A protein surface that mixes greasy and charged side chains poses a double problem: a binder has to cover the hydrophobic groups while leaving nearby charges with water or a suitable partner. The site here, on a DNA-binding MarR family transcriptional regulator from Burkholderiales, was such a surface, mostly helical, with phenylalanine, leucine and isoleucine set among lysines and acidic residues.

The target sequence was: MQDRIERMKAEWAREYPELDSDVMATVGALLEAGQLLEKQRLIPFAAKFGLQKGEFDVLASLRRAGAPYELTPTNLYEAMLLTSSAMTSRLDRLERAGLVERRPDPADRRGVRVRLTAKGLDLINEILPKHVANEQDALARLDVAERKELDRLLGKLIQGLAPSREP

The starting binder was a nanobody: ELQLVESGGGLVQAGGSLTVSCAASGFTFSSSYMHWSRQAPGKERELVATILKSGYTAYADTVKGRFTISRDNAKNTLYLQMNSLKPEDTAMYYCAREKPGKPLEDYWGQGTQVTVSG

Folding the sequences together gives this model.
């Protein structure tokens, strides 16, 4: 079980009994579960193929876009919630590896379009089934009903946290 | 029965070259993702090089440009050519194959020692 979270909960219950230490524990567990998934499963998986996780995510996004596996920088930035400098560094490494190519965007003289090379397409197609297997294994402690309930609860949470319509 | 048997390790002077190999049996070698890892004394095991069935290769930053992974599917053999060796490359080198369905868990060989002096 999550001994660190239970320890924190007990500490708050002792030091500040009026606080809702149960809600603090729930939020802590949610954050810890996400961090553990990323650190223990997703980052090491990408590294086995010479990729940082963000680089894997770029390849996956391009693959998901459908032929010709090309996205504008705006679509990539929005999909990944990255700064432009972080994305530029990722694209530089991916292009040096021969996995993507950048082309001038004819509609925007300062813009580029990013697409998978044949090598990048072959790579992402080969490793996507392994990626899914990794995620399935990471969730193996949850049965099908538990995964569906988790999906429902996360959906409710995300909807409530999503930015509201701007004024 | 799955077997991974590394060989070709030894003592080599800094700047030198060495090839280690891994004889594999008990599985369909040509369709397997394979990699080399290494473990120096007192350190954790680290990935060195990867090769996919498609021929895609990847390398740790510490060995890029110096090491080359390759495979010979007819001989069921994995290779690691190591050039421009440094004392920091001293380690036990392990051949590994991923477990099907669990890509972060590997079957490992016994290892072959590479020692770089100088």
């Amino acid at each position: 079980m999550q001994d660190r979270i239970e320890r924190m909960k007990a500490e708050w219950a002792r030091e500040y009994p009026e606080l809702d230490s149960d809600v603090m524990a729930t939020v802590g567990a949610l954050l810890e579960a996400g961090q553990l998934l990323e650190k223990q499963r997703l980052i090491p998986f990408a590294a086995k193929f010479g990729l940082q996780k963000g680089e894997f995510d770029v390849l996956a996004s391009l693959r998901r876009a459908g032929a010709p596996y090309e996205l504008t920088p705006t679509n990539l930035y929005e999909a990944m919630l990255l700064t432009s400098s972080a994305m530029t560094s990722r694209l530089d490494r991916l292009e040096r590896a021969g996995l993507v190519e950048r082309r001038p965007d004819p509609a925007d003289r300062r813009g580029v379009r990013v697409r998978l090379t044949a090598k990048g397409l072959d790579l992402i197609n080969e490793i996507l089934p392994k990626h899914v297997a990794n995620e399935q294994d990471a969730l193996a402690r949850l049965d099908v009903a538990e995964r569906k309930e988790l999906d429902r609860l996360l959906g409710k949470l995300i909807q409530g946290l999503a930015p509201s319509r701007e004024p | 029965e799955l077997q991974l048997v590394e060989s070709g390790g030894g003592l080599v002077q800094a700047g030198g070259s060495l090839t280690v190999s891994c004889a594999a049996s008990g599985f369909t070698f040509s369709s397997s993702y394979m990699h080399w890892s290494r473990q120096a004394p007192g350190k954790e095991r680290e990935l060195v090089a990867t090769i996919l069935k498609s021929g895609y290769t990847a390398y740790a930053d510490t060995v890029k440009g110096r090491f080359t992974i390759s495979r010979d599917n007819a001989k069921n053999t994995l290779y690691l050519q190591m050039n421009s060796l440094k004392p920091e490359d001293t380690a036990m080198y392990y051949c590994a194959r991923e477990k099907p369905g669990k890509p972060l868990e590997d079957y490992w060989g016994q290892g072959t020692q590479v020692t770089v002096s100088g």

Residues are numbered sequentially along each chain, not by an antibody scheme. All structures and binding outcomes here came from computation, and none was measured.

In the starting model, the binder's Y33 (CDR1) and L52, Y56 and A58 (CDR2) gathered around target F49. In CDR3, P103 and L104 covered target F45, while E98, K102 and D106 formed salt bridges with target K130, D137 and K48, respectively. This design was the first lead, and every substitution below was made in the binder.

With Y33W, L52F and K53N introduced in round 1, predicted affinity for the target fell. Y33 and L52 had both rested against target F49, and the backbone of K53 had hydrogen-bonded to target E126. The variant could not be placed reliably, so no new contacts explained the loss, and the lead stood.

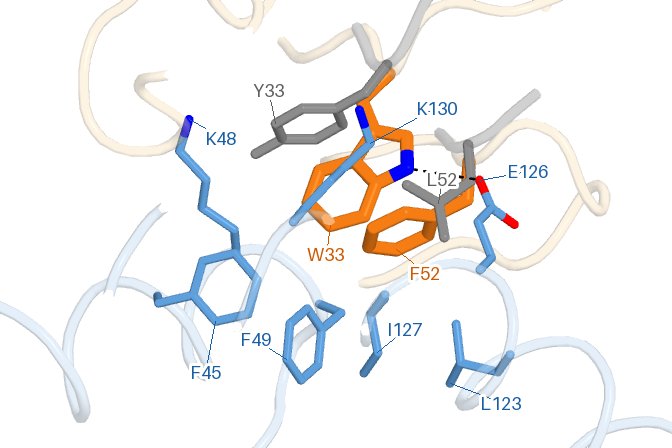
Y33W and L52F near target F49 and E126, with old side chains in gray, new ones in orange and target residues in blue. Each close-up shows one of several predicted models, with close polar atoms joined by dashes; the text follows the consensus of the predictions, so the two can differ.

With E98G, K102N and L104Y in place in round 2, the binder was predicted to underperform the current lead. The salt bridges to target K130 and D137 disappeared, although the N102 backbone hydrogen-bonded to the former and Y104 to the latter. Neither position 104 nor P103 still lay against target F45. The new polar contacts probably could not repay the lost charge pairing and hydrophobic cover.

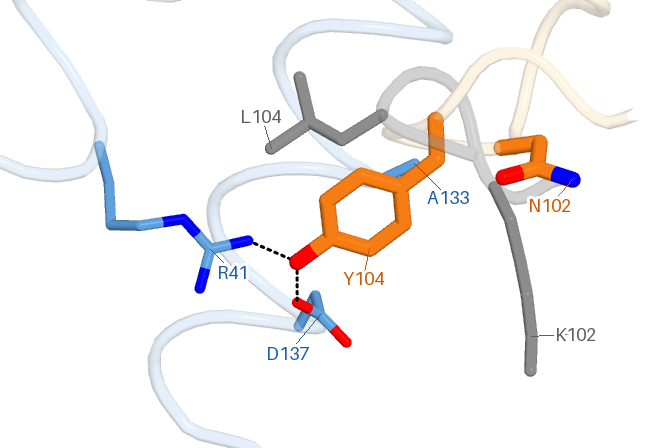
L104Y and K102N near target R41, A133 and D137, with the old binder laid onto the new pose.

For the S54Y and L104Y variant of round 3, computed affinity fell far below that of the current lead. The small S54 had hydrogen-bonded to target E126, and L104 had nestled among target R41, P44, F45 and N134. No dependable pose emerged, though a tyrosine ring may have been too bulky at either spot.

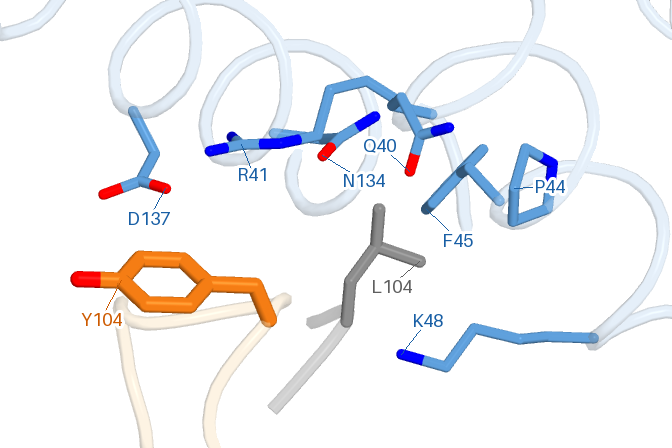
L104Y beside target R41, P44, F45 and N134.

Predicted affinity after P103I and D106W, in round 4, was greatly reduced. P103 had touched target F45, A133 and N134, and both its backbone and the D106 carboxylate had engaged target K48. The variant's placement was uncertain. Proline restricts the backbone, so its loss may have loosened CDR3, but a charge was removed at the same time.

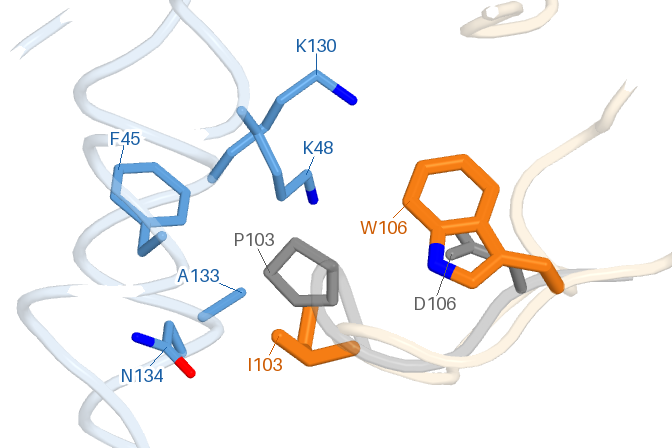
P103I and D106W with target F45, K48 and N134.

When round 5 introduced K53N and P103E, modelled affinity dropped steeply, and no trustworthy complex was found. K53 had bonded to target E126 through its backbone, which asparagine could in principle also do. Glutamate at 103 would bring a charge toward the ring of target F45, a plausible but unisolated cause.

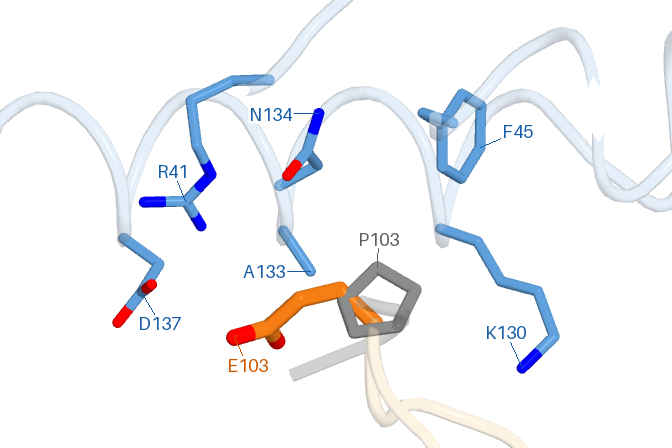
P103E among target F45, K130, A133 and N134.

Carrying L52W, A58R and G101M in round 6, the binder was expected to fall well short of the current lead. L52 and A58 had flanked target F49, while G101 in CDR3 had only grazed target A133 and D137. All the replacements were larger, which suggested crowding, but the pose was too doubtful to show it.

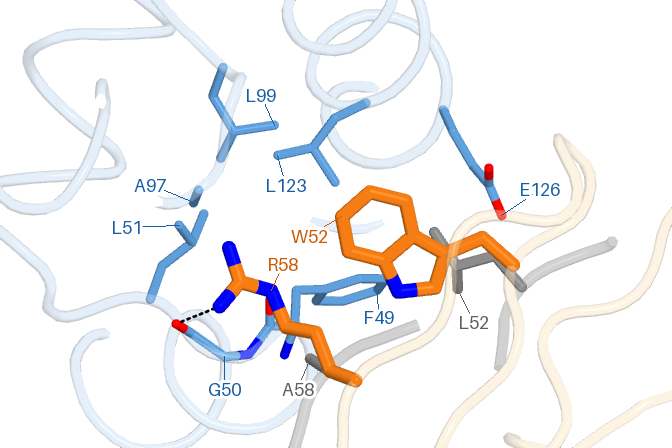
L52W and A58R around target F49, L123 and E126.

For the Y33W, Y56F and E98D variant of round 7, predicted affinity rose above that of the current lead. Where Y33 had met target K48 and F49, the larger indole of W33 spread over target F45, F49, I127 and K130, and both touched and hydrogen-bonded to target E126. F56 kept its packing on target F49, K119 and L123 but, lacking a hydroxyl, lost the hydrogen bond to the F49 backbone. The shorter D98 retained the salt bridge to target K130, which binder P103 now also touched. The tryptophan's reach was a likely contributor, though it was not tested alone. All three substitutions were carried forward.

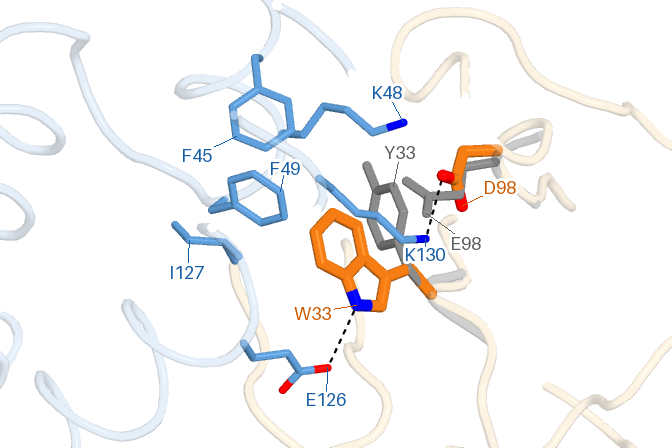
Y33W and E98D with target F45, F49, E126, I127 and K130.

Computed affinity after D98W, G101M and P103L, in round 8, was sharply reduced. The variant gave up the acid that paired with target K130, a flexible glycine, and the proline lying on target F45. CDR3 may have changed shape, but no reliable binding arrangement was available to inspect.

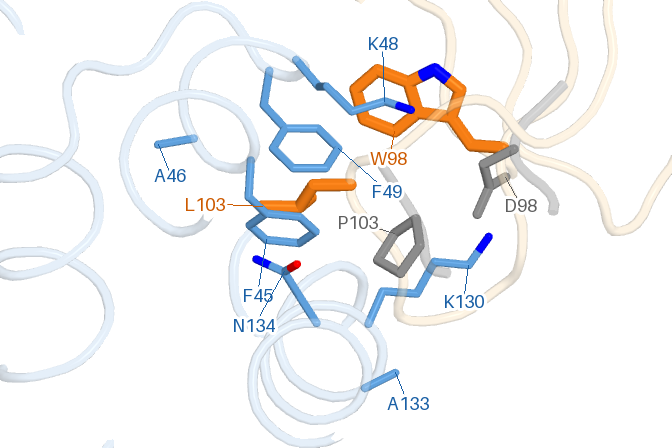
P103L and D98W near target F45, K48 and K130, with the variant laid onto the earlier design's pose.

With W33Q, S54R and D98W introduced in round 9, predicted affinity plunged. These removed the indole covering target F45 and F49, the serine hydroxyl near target E126, and the charge partner of target K130. Arginine might seem a natural match for that glutamate, but the model settled on no convincing pose.

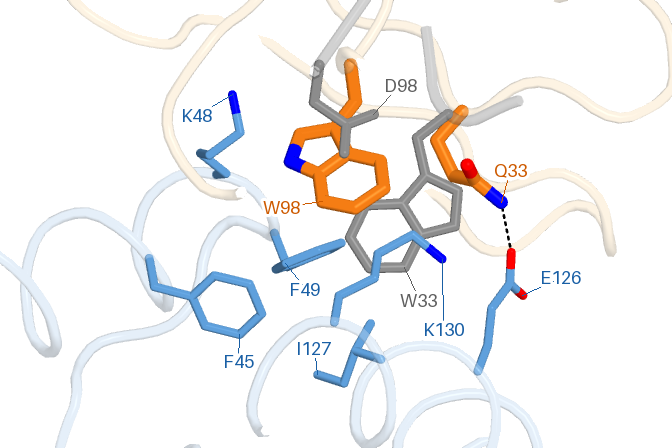
W33Q and D98W beside target F45, F49, E126 and K130.

With D98S and P103V in place in round 10, the binder was predicted to trail the current lead by a wide margin. S98 hydrogen-bonded to target K48 instead of pairing with target K130. V103 still touched target F45 and K130, but lost target A133 and N134 and the backbone hydrogen bond to K48. Even modest side chains apparently could not stand in for the acid and proline together.

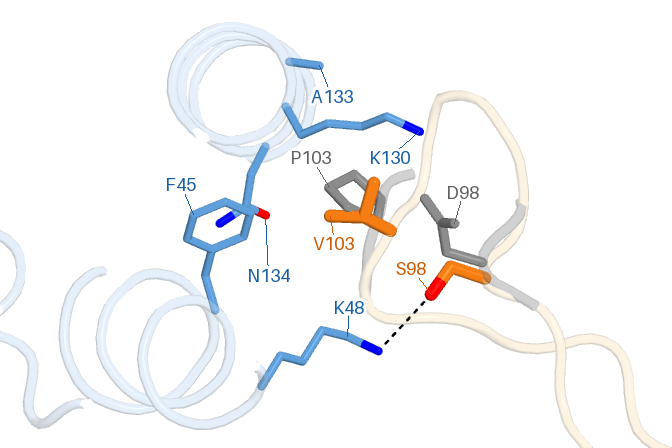
P103V and D98S with target F45, K48, K130 and N134.

For the W33N and G101R variant of round 11, modelled affinity fell far below the current lead's. Of the tryptophan's broad footprint, N33 kept only target K130. R101, like the glycine before it, merely brushed target A133 and D137, forming no salt bridge. Lost aromatic cover was the likelier explanation.

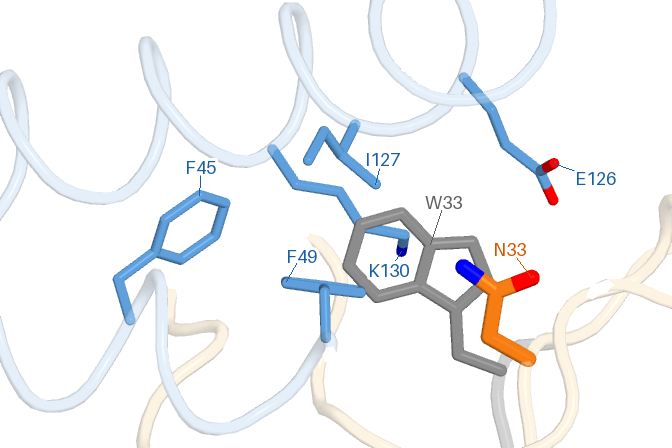
W33N facing target F45, F49, I127 and K130.

Predicted affinity after F56M and A58T, in round 12, was reduced. M56 stayed against target K119 and L123 but let go of target F49. T58 kept its own contact with that phenylalanine and added a hydrogen bond to the target's K48 backbone. A ring at 56 may have been worth more than this new bond.

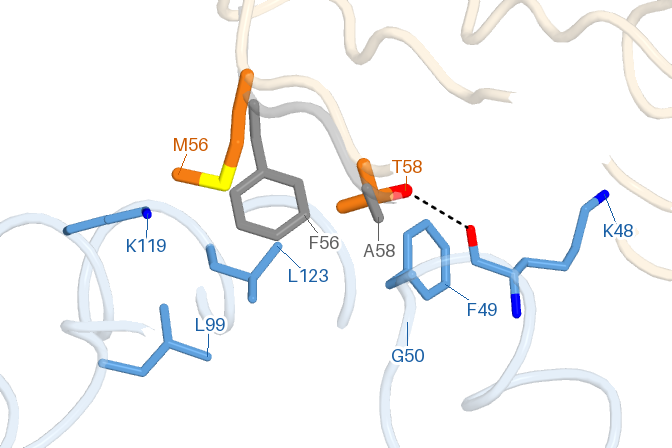
F56M and A58T near target K48, F49, K119 and L123.

With F56Y and D106Y introduced in round 13, predicted affinity rose greatly. Restoring the original tyrosine at 56 recovered the hydrogen bond to the target's F49 backbone without sacrificing packing. Y106 gave up the salt bridge to target K48 and scarcely reached it, yet that lysine was not left unpaired: binder D98 now bridged both target K48 and K130, and W33 also leaned on K48. The gain could have come from the hydroxyl, this rearrangement or both. The variant became the current lead.

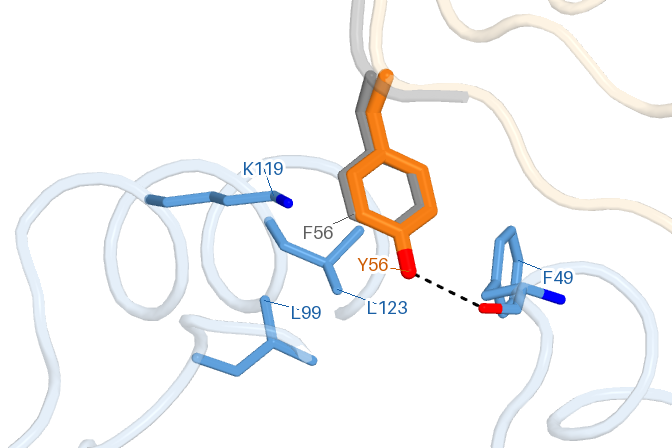
F56Y beside target F49, L99, K119 and L123.

Bearing S54R, D98W and P103W in round 14, the binder was expected to bind far more weakly than the current lead. S54 had held target E126, D98 had paired with target K48 and K130, and P103 had fitted against target F45. Bulky replacements probably disrupted these compact contacts, although the resulting complex was too uncertain to read.

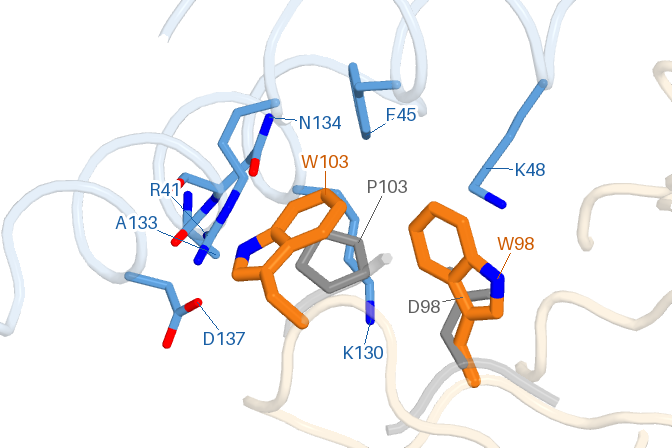
P103W and D98W among target F45, K48, K130 and N134.

For the L52F and Y56W variant of round 15, computed affinity fell steeply relative to the current lead. F52 kept the leucine's contacts and added target L123 and I127. W56 retained the backbone hydrogen bond but traded packing on target F49 for target L99. The contacts did not readily explain so large a loss, a reminder that touching more residues need not mean fitting better.

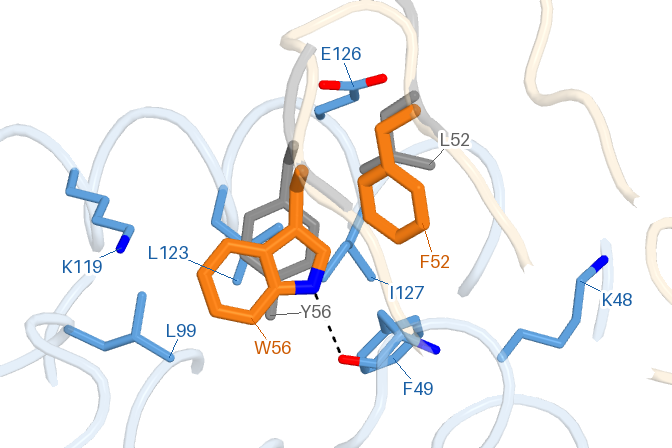
Y56W and L52F with target F49, L99, L123 and I127.

Predicted affinity after S32A, K53R and Y106F, in round 16, was reduced. Position 32 in CDR1 had no stable contact before or after, R53 kept the backbone hydrogen bond to target E126, and F106 remained at the fringe of target K48. Binder W33 did lose its contact with that lysine, hinting at an indirect effect that could not be assigned to one substitution.

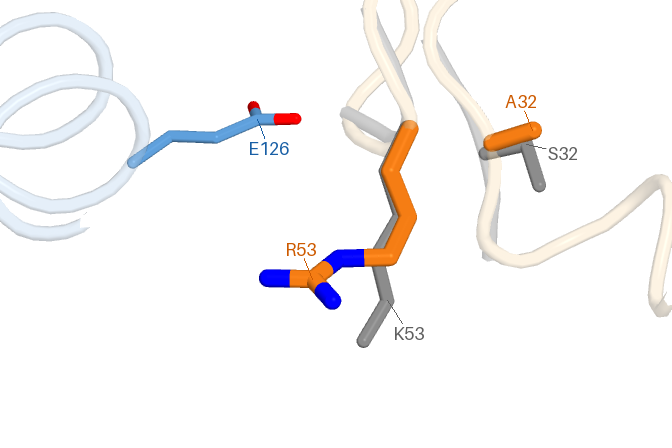
K53R and S32A with target E126.

The best design overall was that of round 13, which differed from the start by Y33W, E98D and D106Y and was predicted, with a confidently modelled interface, to bind far better.

Its sequence was: ELQLVESGGGLVQAGGSLTVSCAASGFTFSSSWMHWSRQAPGKERELVATILKSGYTAYADTVKGRFTISRDNAKNTLYLQMNSLKPEDTAMYYCARDKPGKPLEYYWGQGTQVTVSG

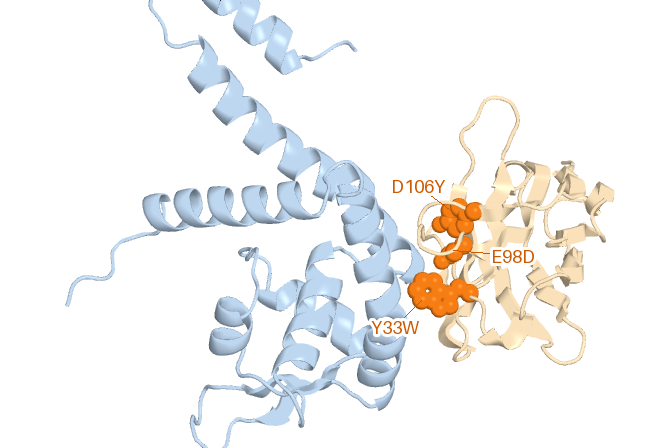
The whole final complex, with the target in pale blue, the binder in pale orange and side chains that differ from the start as orange spheres.

Because substitutions always came in groups, preferences at single positions remained inferences. The predictions favored a broad aromatic at binder position 33, with tryptophan covering target F45, F49 and I127 while hydrogen-bonding to target E126. They favored tyrosine at 56, offering both a ring and a hydroxyl to target F49, and a short acid at 98 to serve target K48 and K130. With that acid present, tyrosine was accepted at 106 despite making little contact.

Around this core, the best predicted design kept P103 and L104 over target F45, L52 and A58 against target F49, S54 bonded to target E126, and K102 paired with target D137. The predictions went against variants that replaced the proline at 103, removed the charge at 98, put a smaller polar residue at 33, or added bulk at 52, 54, 58, 101 or 104.